Antibody Fv mutations against a bacterial anti-sigma factor antagonist

A helical arginine is the lone basic residue of this site on a bacterial anti-sigma factor antagonist. Nearby lie serines at the start of its helix, a hydrophobic patch and another helix bearing glutamates. Nothing here is measured: structures and outcomes alike are computed predictions.

Target sequence: MEIVTKKEKGAVVVLLNGKLDAGSSPELEKEIDKIAAEGEKHLILDLAQLSYISSAGLRVILAGSKKLKNKQGSLYVSALGSMVREVFEVSGFSSIIPIFPSSDEALKKIG

Starting Fv: VH: DVQLKQSGPGLVQPSQSLSITCTVSGFSLTDYQVHWVRQSPGKGLEWLGVIAGSGKTRYNAAFISRLTISKDNSKSQVFFKMNSLQANDTGIYYCGRGDLFFTIDYWGQGTSVTVSS VL: DIQMTQTTSSLSASLGDRVTISCRASQDVGKEVNWYQQKPDGTVKLLIYYASKLASGVPSRFSGSGSGTDYSLTISNLEQEDIATYFCQQSDQLLWTFGGGTKLEIK

Here is the predicted structure of the unmutated complex.
Amino acid sequence: MEIVTKKEKGAVVVLLNGKLDAGSSPELEKEIDKIAAEGEKHLILDLAQLSYISSAGLRVILAGSKKLKNKQGSLYVSALGSMVREVFEVSGFSSIIPIFPSSDEALKKIG
Amino acid sequence: DVQLKQSGPGLVQPSQSLSITCTVSGFSLTDYQVHWVRQSPGKGLEWLGVIAGSGKTRYNAAFISRLTISKDNSKSQVFFKMNSLQANDTGIYYCGRGDLFFTIDYWGQGTSVTVSS
Amino acid sequence: DIQMTQTTSSLSASLGDRVTISCRASQDVGKEVNWYQQKPDGTVKLLIYYASKLASGVPSRFSGSGSGTDYSLTISNLEQEDIATYFCQQSDQLLWTFGGGTKLEIK
């Protein structure tokens, strides 16, 4: 899985390319931890290029959301494909994590 | 007190439909998933499908052509219907509450189903 | 599909014993493994989730461990009510899949 991090005004956008599963989840966890430690409060997880997500991946997103909320920020998710959206809806994550059609829409809402 | 109570027939003739009602108490069907699992002598425990709090469903691909899960939130009832039963569908059918921690944390008592051949 | 394998189908032990039941996943499941107890009357109960977390109301003599593909359930100080069949289950991917079960009998 490839991770591309871009700083924007008011938030950090993290783009994921590939599959978020048990094997790749630690890499994302490290990136979220680094971003939070650098003092960033708003993180947009752009999933436009994500083809698959497992429960291990969803746990990392949930943990990241809690970490940012503890720092008076938030984690946002954008650009869900149909398969990943189905997993979010069935798992109940769509009621907990703010979801946007695109990173641009999420950035507009933040700032 | 979380409970899932199951009703439905115990004996089914081949090619007929199985209908089970899972009536829940102690939680809202809008907040929790309900999963269906069966236990058979030939295949052990098999996950059959889920209905989410939103009403979205996902099915085991082996059953998708003949399985329907639906619910009535106001009556706290989840409905399981499987068509075209055969002898190898004999087993115990369970409903169970799913949560955000990816578990089935409370199970119904099970519905024993026998398909006479 | 992820296969969950419990190679021991039955196990016999004495009251007070420490028993370990093994489960292997066909691929890394990131600790997304649950353990269930099925009593002889068919009643099913969650014991352990996320490989090692104790479910609410479950006695502390039950514990779980593992990572990657290898997982285990341990019952310390075995009691009469522990007569049951124990199933592991992966929850990493829908289709959720279960091990074949390990039936525990007390001598």

HC and LC mark the binder's heavy and light chains, and numbering is sequential along each chain. At the start, LC Glu32 forms a salt bridge with target Arg59, CDR-L3 hydrogen-bonds to target Ser54, Ser55 and Ala56, and CDR-H3 covers the hydrophobic patch.

Variant 1. With LC p.Leu94Glu in CDR-L3, predicted affinity falls sharply. The leucine only grazes target Val90, and the variant cannot be placed reliably, so contacts do not explain the loss. A charge near that nonpolar surface may be costly. The starting design remains the baseline.

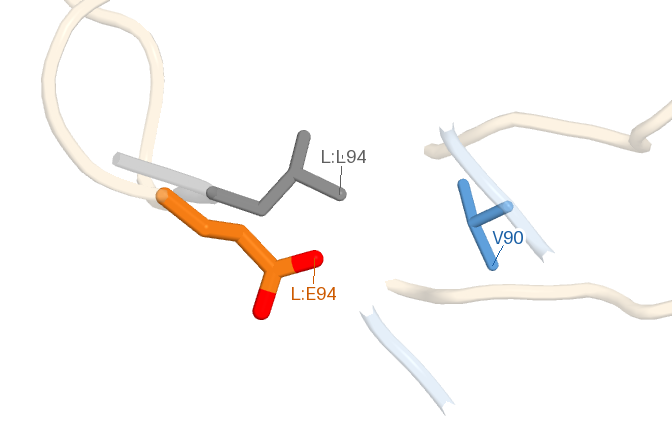
LC p.Leu94Glu beside target Val90, with the old side chain gray, the new one orange and target residues blue. Only one of the repeated predictions is pictured each time, with dashes for its possible hydrogen bonds; some don't hold up in repeat predictions, and the text doesn't count them.

Variant 2. HC p.Ala52Gly in CDR-H2 makes predicted binding much stronger. Alanine rests against target Val90, whereas glycine hardly reaches it. HC Gln33 loses its hydrogen bond to the target Val90 backbone but gains packing against target Ser91, and HC Phe101 meets target Val87. Removing the methyl group probably gives the surfaces room to settle together. This becomes the baseline.

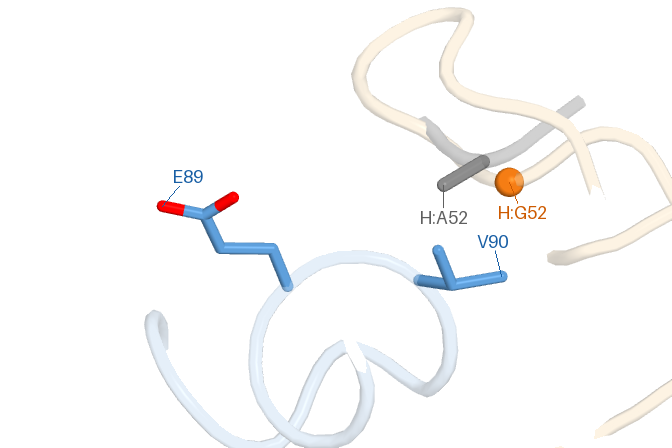
HC p.Ala52Gly with target Glu89 and Val90.

Variant 3. HC p.Lys56Arg comes with LC p.Ser91Asn and p.Asp92Glu, and computed binding goes up. In CDR-H2, lysine pairs with target Glu89, while arginine's broader charged group also reaches target Glu86 and its side chain lies against target Val90. LC Asn91 keeps the backbone hydrogen bond to target Ser55. The longer LC Glu92 still bonds to target Ser54, Ser55 and Ala56, and adds the backbone of target Ala22. The contributions cannot be separated, and all three mutations are carried forward.

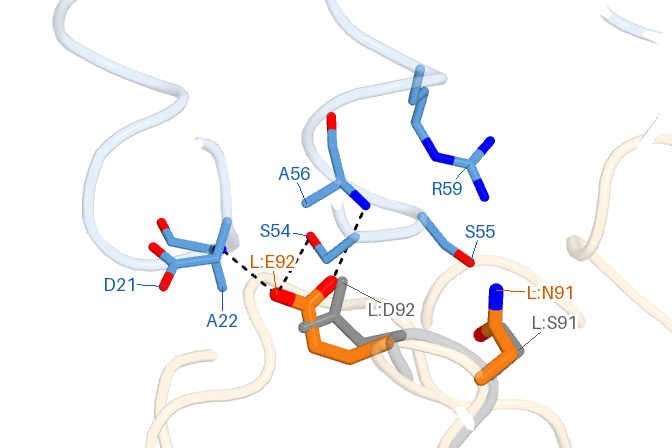
LC p.Asp92Glu and p.Ser91Asn with target Ala22, Ser54, Ser55 and Ala56.

Variant 4. Under LC p.Glu32Ala, p.Asn91Asp and p.Glu92Tyr, the modelled interaction gets much weaker. Alanine in CDR-L1 cannot keep the salt bridge to target Arg59. LC Tyr92 bonds to target Asp21 and Tyr52 but gives up the glutamate's hydrogen bonds around the helix start. LC Asp91 adds a bond to target Ser55, apparently too little to compensate. The baseline stands.

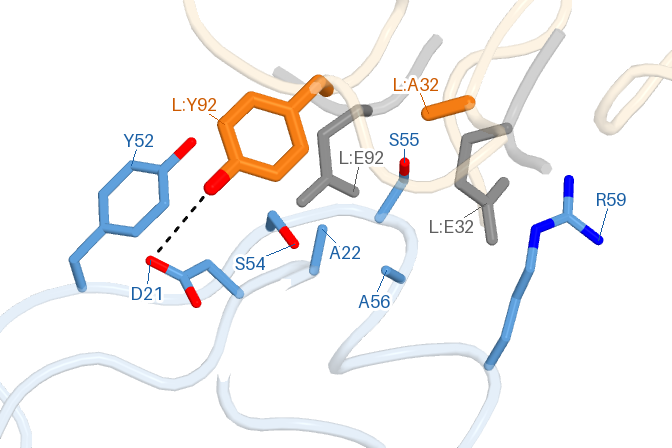
LC p.Glu92Tyr and p.Glu32Ala with target Asp21, Tyr52, Ser54 and Arg59.

Variant 5. HC p.Leu100Trp and p.Phe101Leu are combined with LC p.Glu32Gly, and predicted binding is weaker. In CDR-H3, tryptophan covers target Gly92, Phe93 and Ile96 just as leucine does, while HC Leu101 trades target Val87 for Leu58 and loses the backbone bond to target Ser55. Glycine removes the salt bridge to target Arg59, a plausible but unisolated cause. None of these is kept.

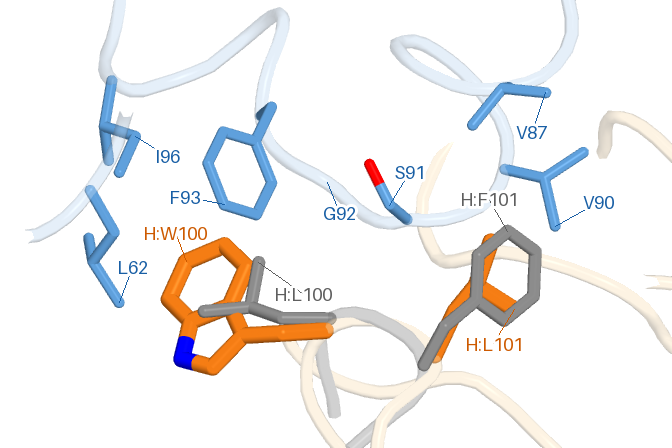
HC p.Leu100Trp and p.Phe101Leu with target Val87, Gly92, Phe93 and Ile96.

Variant 6. HC p.Thr57Trp, p.Asp99Glu and p.Phe101Met leave predicted affinity about the same. HC positions 57 and 99 have little contact with the target before or after. Methionine retains the backbone bond to target Ser55 and packing against target Ser91, though not against Val87 or Val90, suggesting that a ring is dispensable here. The baseline is unchanged.

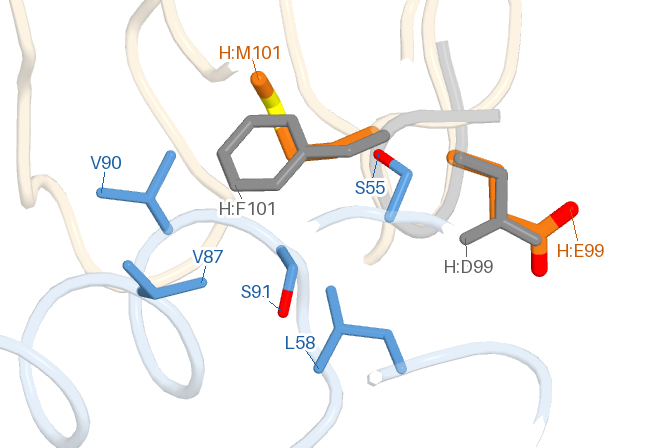
HC p.Phe101Met and p.Asp99Glu with target Ser55, Val87, Val90 and Ser91.

Variant 7. With HC p.Arg56Gln and p.Leu100Phe plus LC p.Glu92Ser, computed binding goes down steeply. No dependable pose emerges, so the new contacts are unknown. Glutamine lacks the charge to pair with target Glu86 and Glu89, and serine is probably too short to span target Ala22 and Ala56. The variant is dropped.

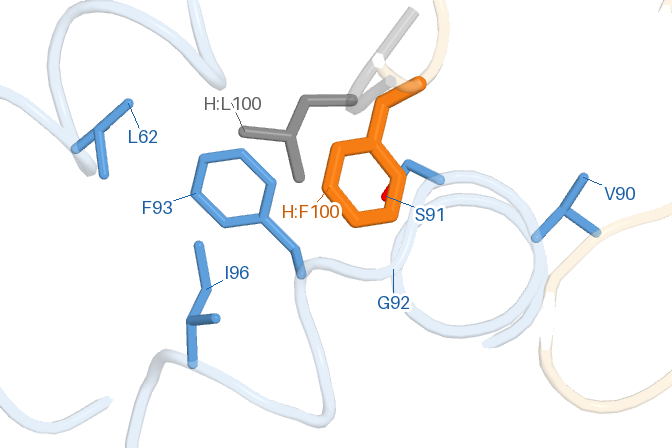
HC p.Leu100Phe, laid onto the earlier design's pose, with target Gly92, Phe93 and Ile96.

Variant 8. LC p.Glu92Trp makes predicted binding far weaker. Tryptophan leans on target Asp21 and bonds through its backbone to target Tyr52, but the hydrogen bonds to target Ala22, Ser54, Ser55 and Ala56 disappear. Exposed backbone amides at a helix start generally welcome a carboxylate, which likely explains why a bulky ring substitutes poorly. The baseline keeps glutamate.

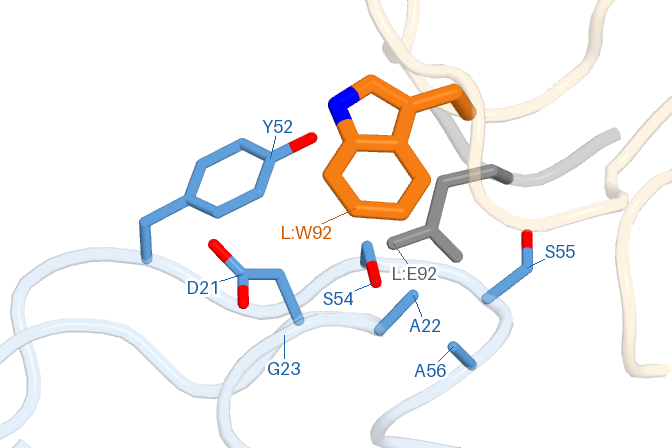
LC p.Glu92Trp with target Asp21, Ala22, Tyr52, Ser54, Ser55 and Ala56.

Variant 9. After HC p.Phe102Leu in CDR-H3, predicted affinity falls. Phenylalanine lies across target Ser55, Arg59 and Leu62, whereas leucine meets only target Ser91. The smaller side chain probably fills the space between the helices less well, and it is not adopted.

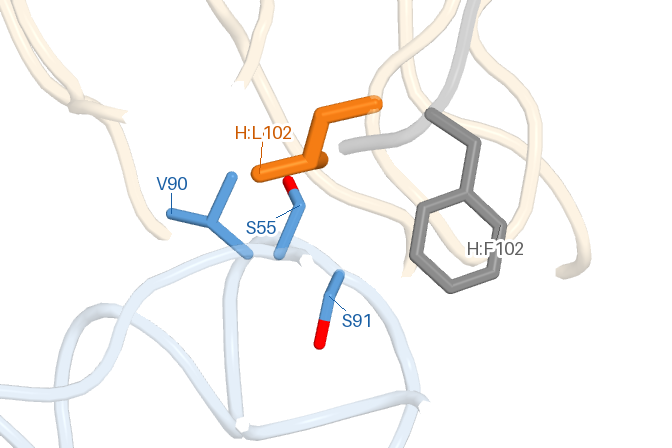
HC p.Phe102Leu, with the old binder laid onto the new pose, near target Ser55, Val90 and Ser91.

Variant 10. HC p.Ser54Asn joins LC p.Leu94Pro and p.Trp96Phe, and the modelled interaction gets stronger. The CDR-H2 asparagine packs against target Glu89, which serine only skims. LC Pro94 just brushes target Tyr52, and LC position 96 has no persistent contact either way, so any benefit from these two may come from shaping CDR-L3. No single mutation can take the credit, and all enter the baseline.

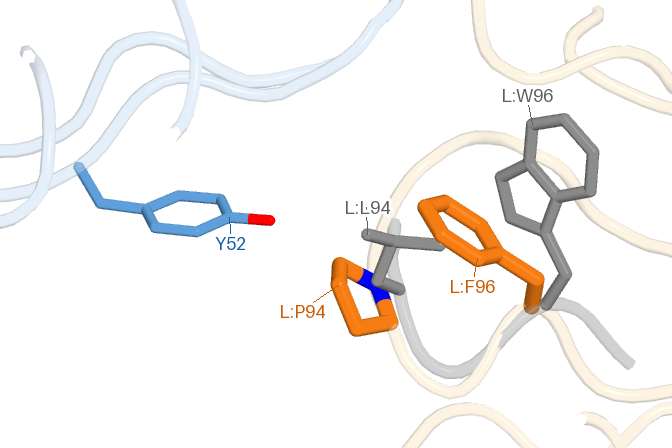
LC p.Leu94Pro and p.Trp96Phe with target Tyr52.

Variant 11. With HC p.Gly52Phe and p.Arg56Ser alongside LC p.Glu32Trp, predicted affinity falls a long way. The complex has no trustworthy pose, leaving the cause uncertain. The mutations remove the charged partners of target Arg59, Glu86 and Glu89, and the phenylalanine may crowd target Val90. The baseline holds.

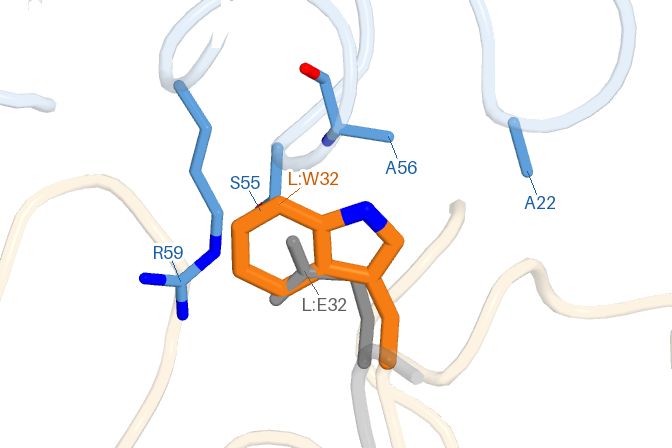
LC p.Glu32Trp, laid onto the earlier design's pose, with target Ser55, Ala56 and Arg59.

Variant 12. HC p.Arg56Lys accompanies LC p.Asn91Asp and p.Glu92Asp, and computed binding goes down. Lysine touches target Glu89 and Val90 without forming salt bridges, and HC Arg58 also loses its bridge to target Glu86. LC Asp91 preserves the backbone bond to target Ser55. LC Asp92 holds the helix start but falls short of target Ala22. Reach therefore seems to matter even where charge is conserved. The mutations are set aside.

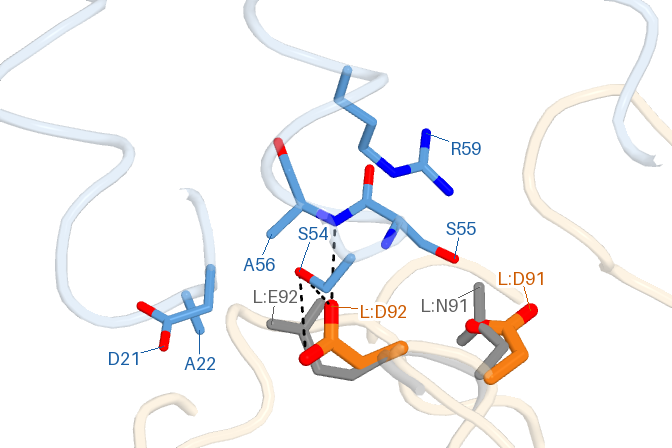
LC p.Glu92Asp and p.Asn91Asp with target Ala22, Ser54, Ser55 and Ala56.

Variant 13. For HC p.Gln33Asn, p.Gly53Pro and p.Phe102Val, predicted binding is weaker. The shorter amide in CDR-H1 loses the hydrogen bond to the target Ser91 backbone. HC Phe102 sits against target Val87 and Ser91 in this baseline, while valine makes no lasting contact. Proline, like glycine, scarcely meets target Val90, but nearby HC Arg56 loses its bridge to target Glu86. Any of these losses could contribute, and the baseline stays.

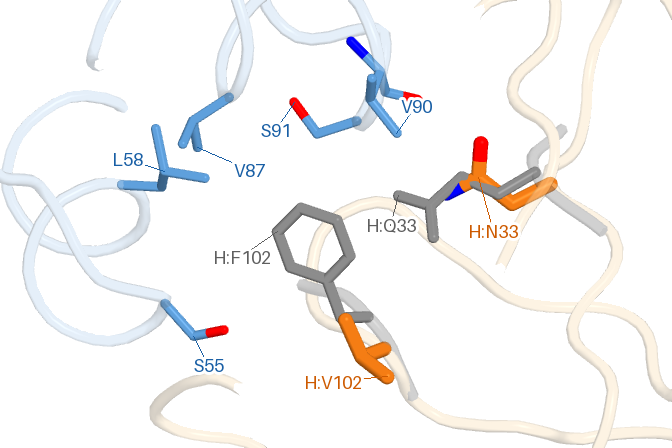
HC p.Phe102Val and p.Gln33Asn with target Val87, Val90 and Ser91.

Variant 14. When HC p.Gly52Leu is combined with LC p.Tyr50Asp and p.Pro94Val, the modelled interaction gets far weaker. In CDR-L2, aspartate replaces tyrosine's packing against target Arg59 with a salt bridge and bonds to target Ser55, while LC Val94 has no stable contact. Leucine presses on target Val90, the pose shifts, and HC Val50 and Arg56 lose packing along that helix. Bulk at HC position 52 may be displacing CDR-H2. Nothing is carried forward.

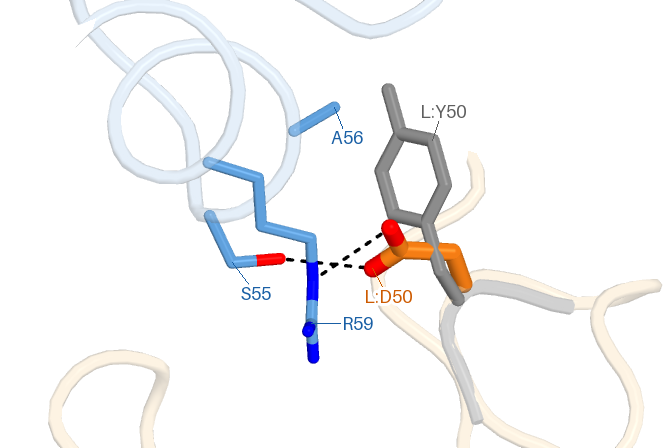
LC p.Tyr50Asp, with the old binder laid onto the new pose, near target Ser55, Ala56 and Arg59.

Variant 15. HC p.Gly53Asn with LC p.Gly30Asn and p.Tyr50Arg leaves computed binding roughly level. Where the glycines make little contact, HC Asn53 bonds to target Ser95 and LC Asn30 to target Ser25. LC Arg50 still packs against target Arg59 but brings like charges together, possibly offsetting those gains. The baseline is retained.

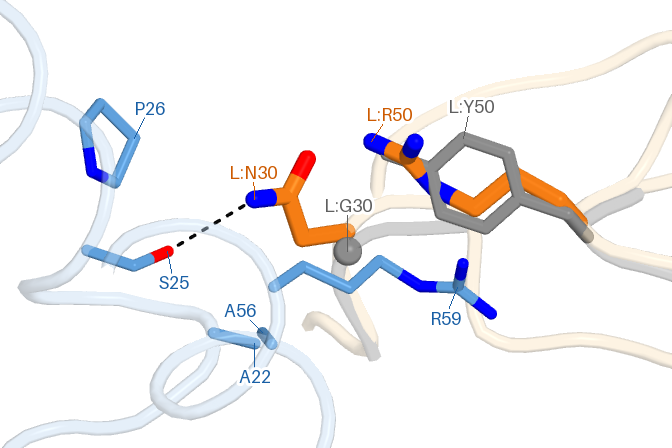
LC p.Gly30Asn and p.Tyr50Arg with target Ala22, Ser25 and Arg59.

Variant 16. With LC p.Gly30Ser in CDR-L1, predicted affinity is essentially unchanged. Serine rests on target Ala22, which glycine hardly touches, but this peripheral contact appears to add little. Glycine stays.

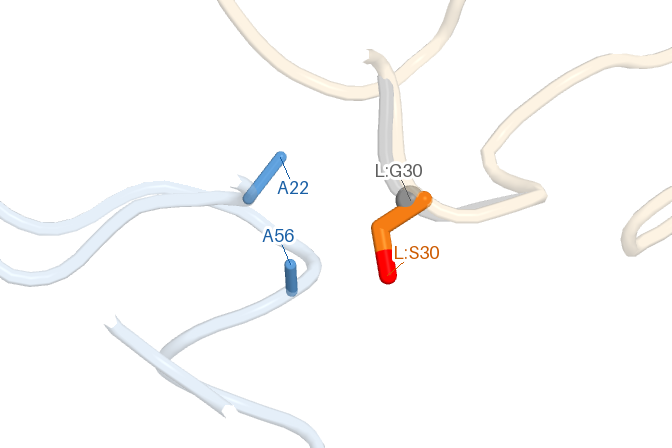
LC p.Gly30Ser with target Ala22 and Ala56.

The best design overall is variant 10, carrying HC p.Ala52Gly, p.Ser54Asn and p.Lys56Arg with LC p.Ser91Asn, p.Asp92Glu, p.Leu94Pro and p.Trp96Phe. Its predicted binding is much stronger than that of the starting Fv, and its interface is modelled with confidence.

Final Fv: VH: DVQLKQSGPGLVQPSQSLSITCTVSGFSLTDYQVHWVRQSPGKGLEWLGVIGGNGRTRYNAAFISRLTISKDNSKSQVFFKMNSLQANDTGIYYCGRGDLFFTIDYWGQGTSVTVSS VL: DIQMTQTTSSLSASLGDRVTISCRASQDVGKEVNWYQQKPDGTVKLLIYYASKLASGVPSRFSGSGSGTDYSLTISNLEQEDIATYFCQQNEQPLFTFGGGTKLEIK

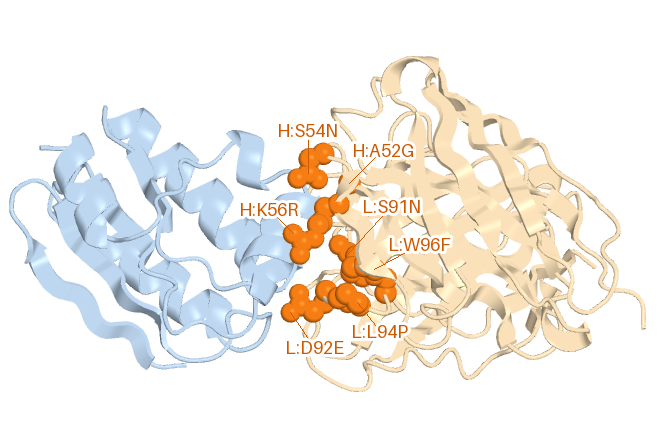
The whole final complex, with the target pale blue, the binder pale orange and side chains that differ from the start as orange spheres.

The predictions favor a hydrophobic center flanked by long, charged side chains. LC Glu92 links the target's helix start to its Ala22 loop, LC Glu32 pairs with target Arg59, and HC Arg56 engages target Glu86 and Glu89, supported by HC Arg58. Between them, HC Leu100, Phe101 and Phe102 cover the nonpolar patch. The two rings exchange partners between models, so their exact placement is less certain, but HC position 102 prefers phenylalanine to leucine. Beside target Val90, HC position 52 does best as glycine.

The predictions disfavor an aromatic residue at LC position 92 and glutamate at LC position 94. On evidence from combined mutations only, they also discourage bulk at HC position 52, shortening HC Gln33, and replacing LC Glu32 or HC Arg56. Extra contacts at the rim, as at LC position 30, bring no clear computed gain.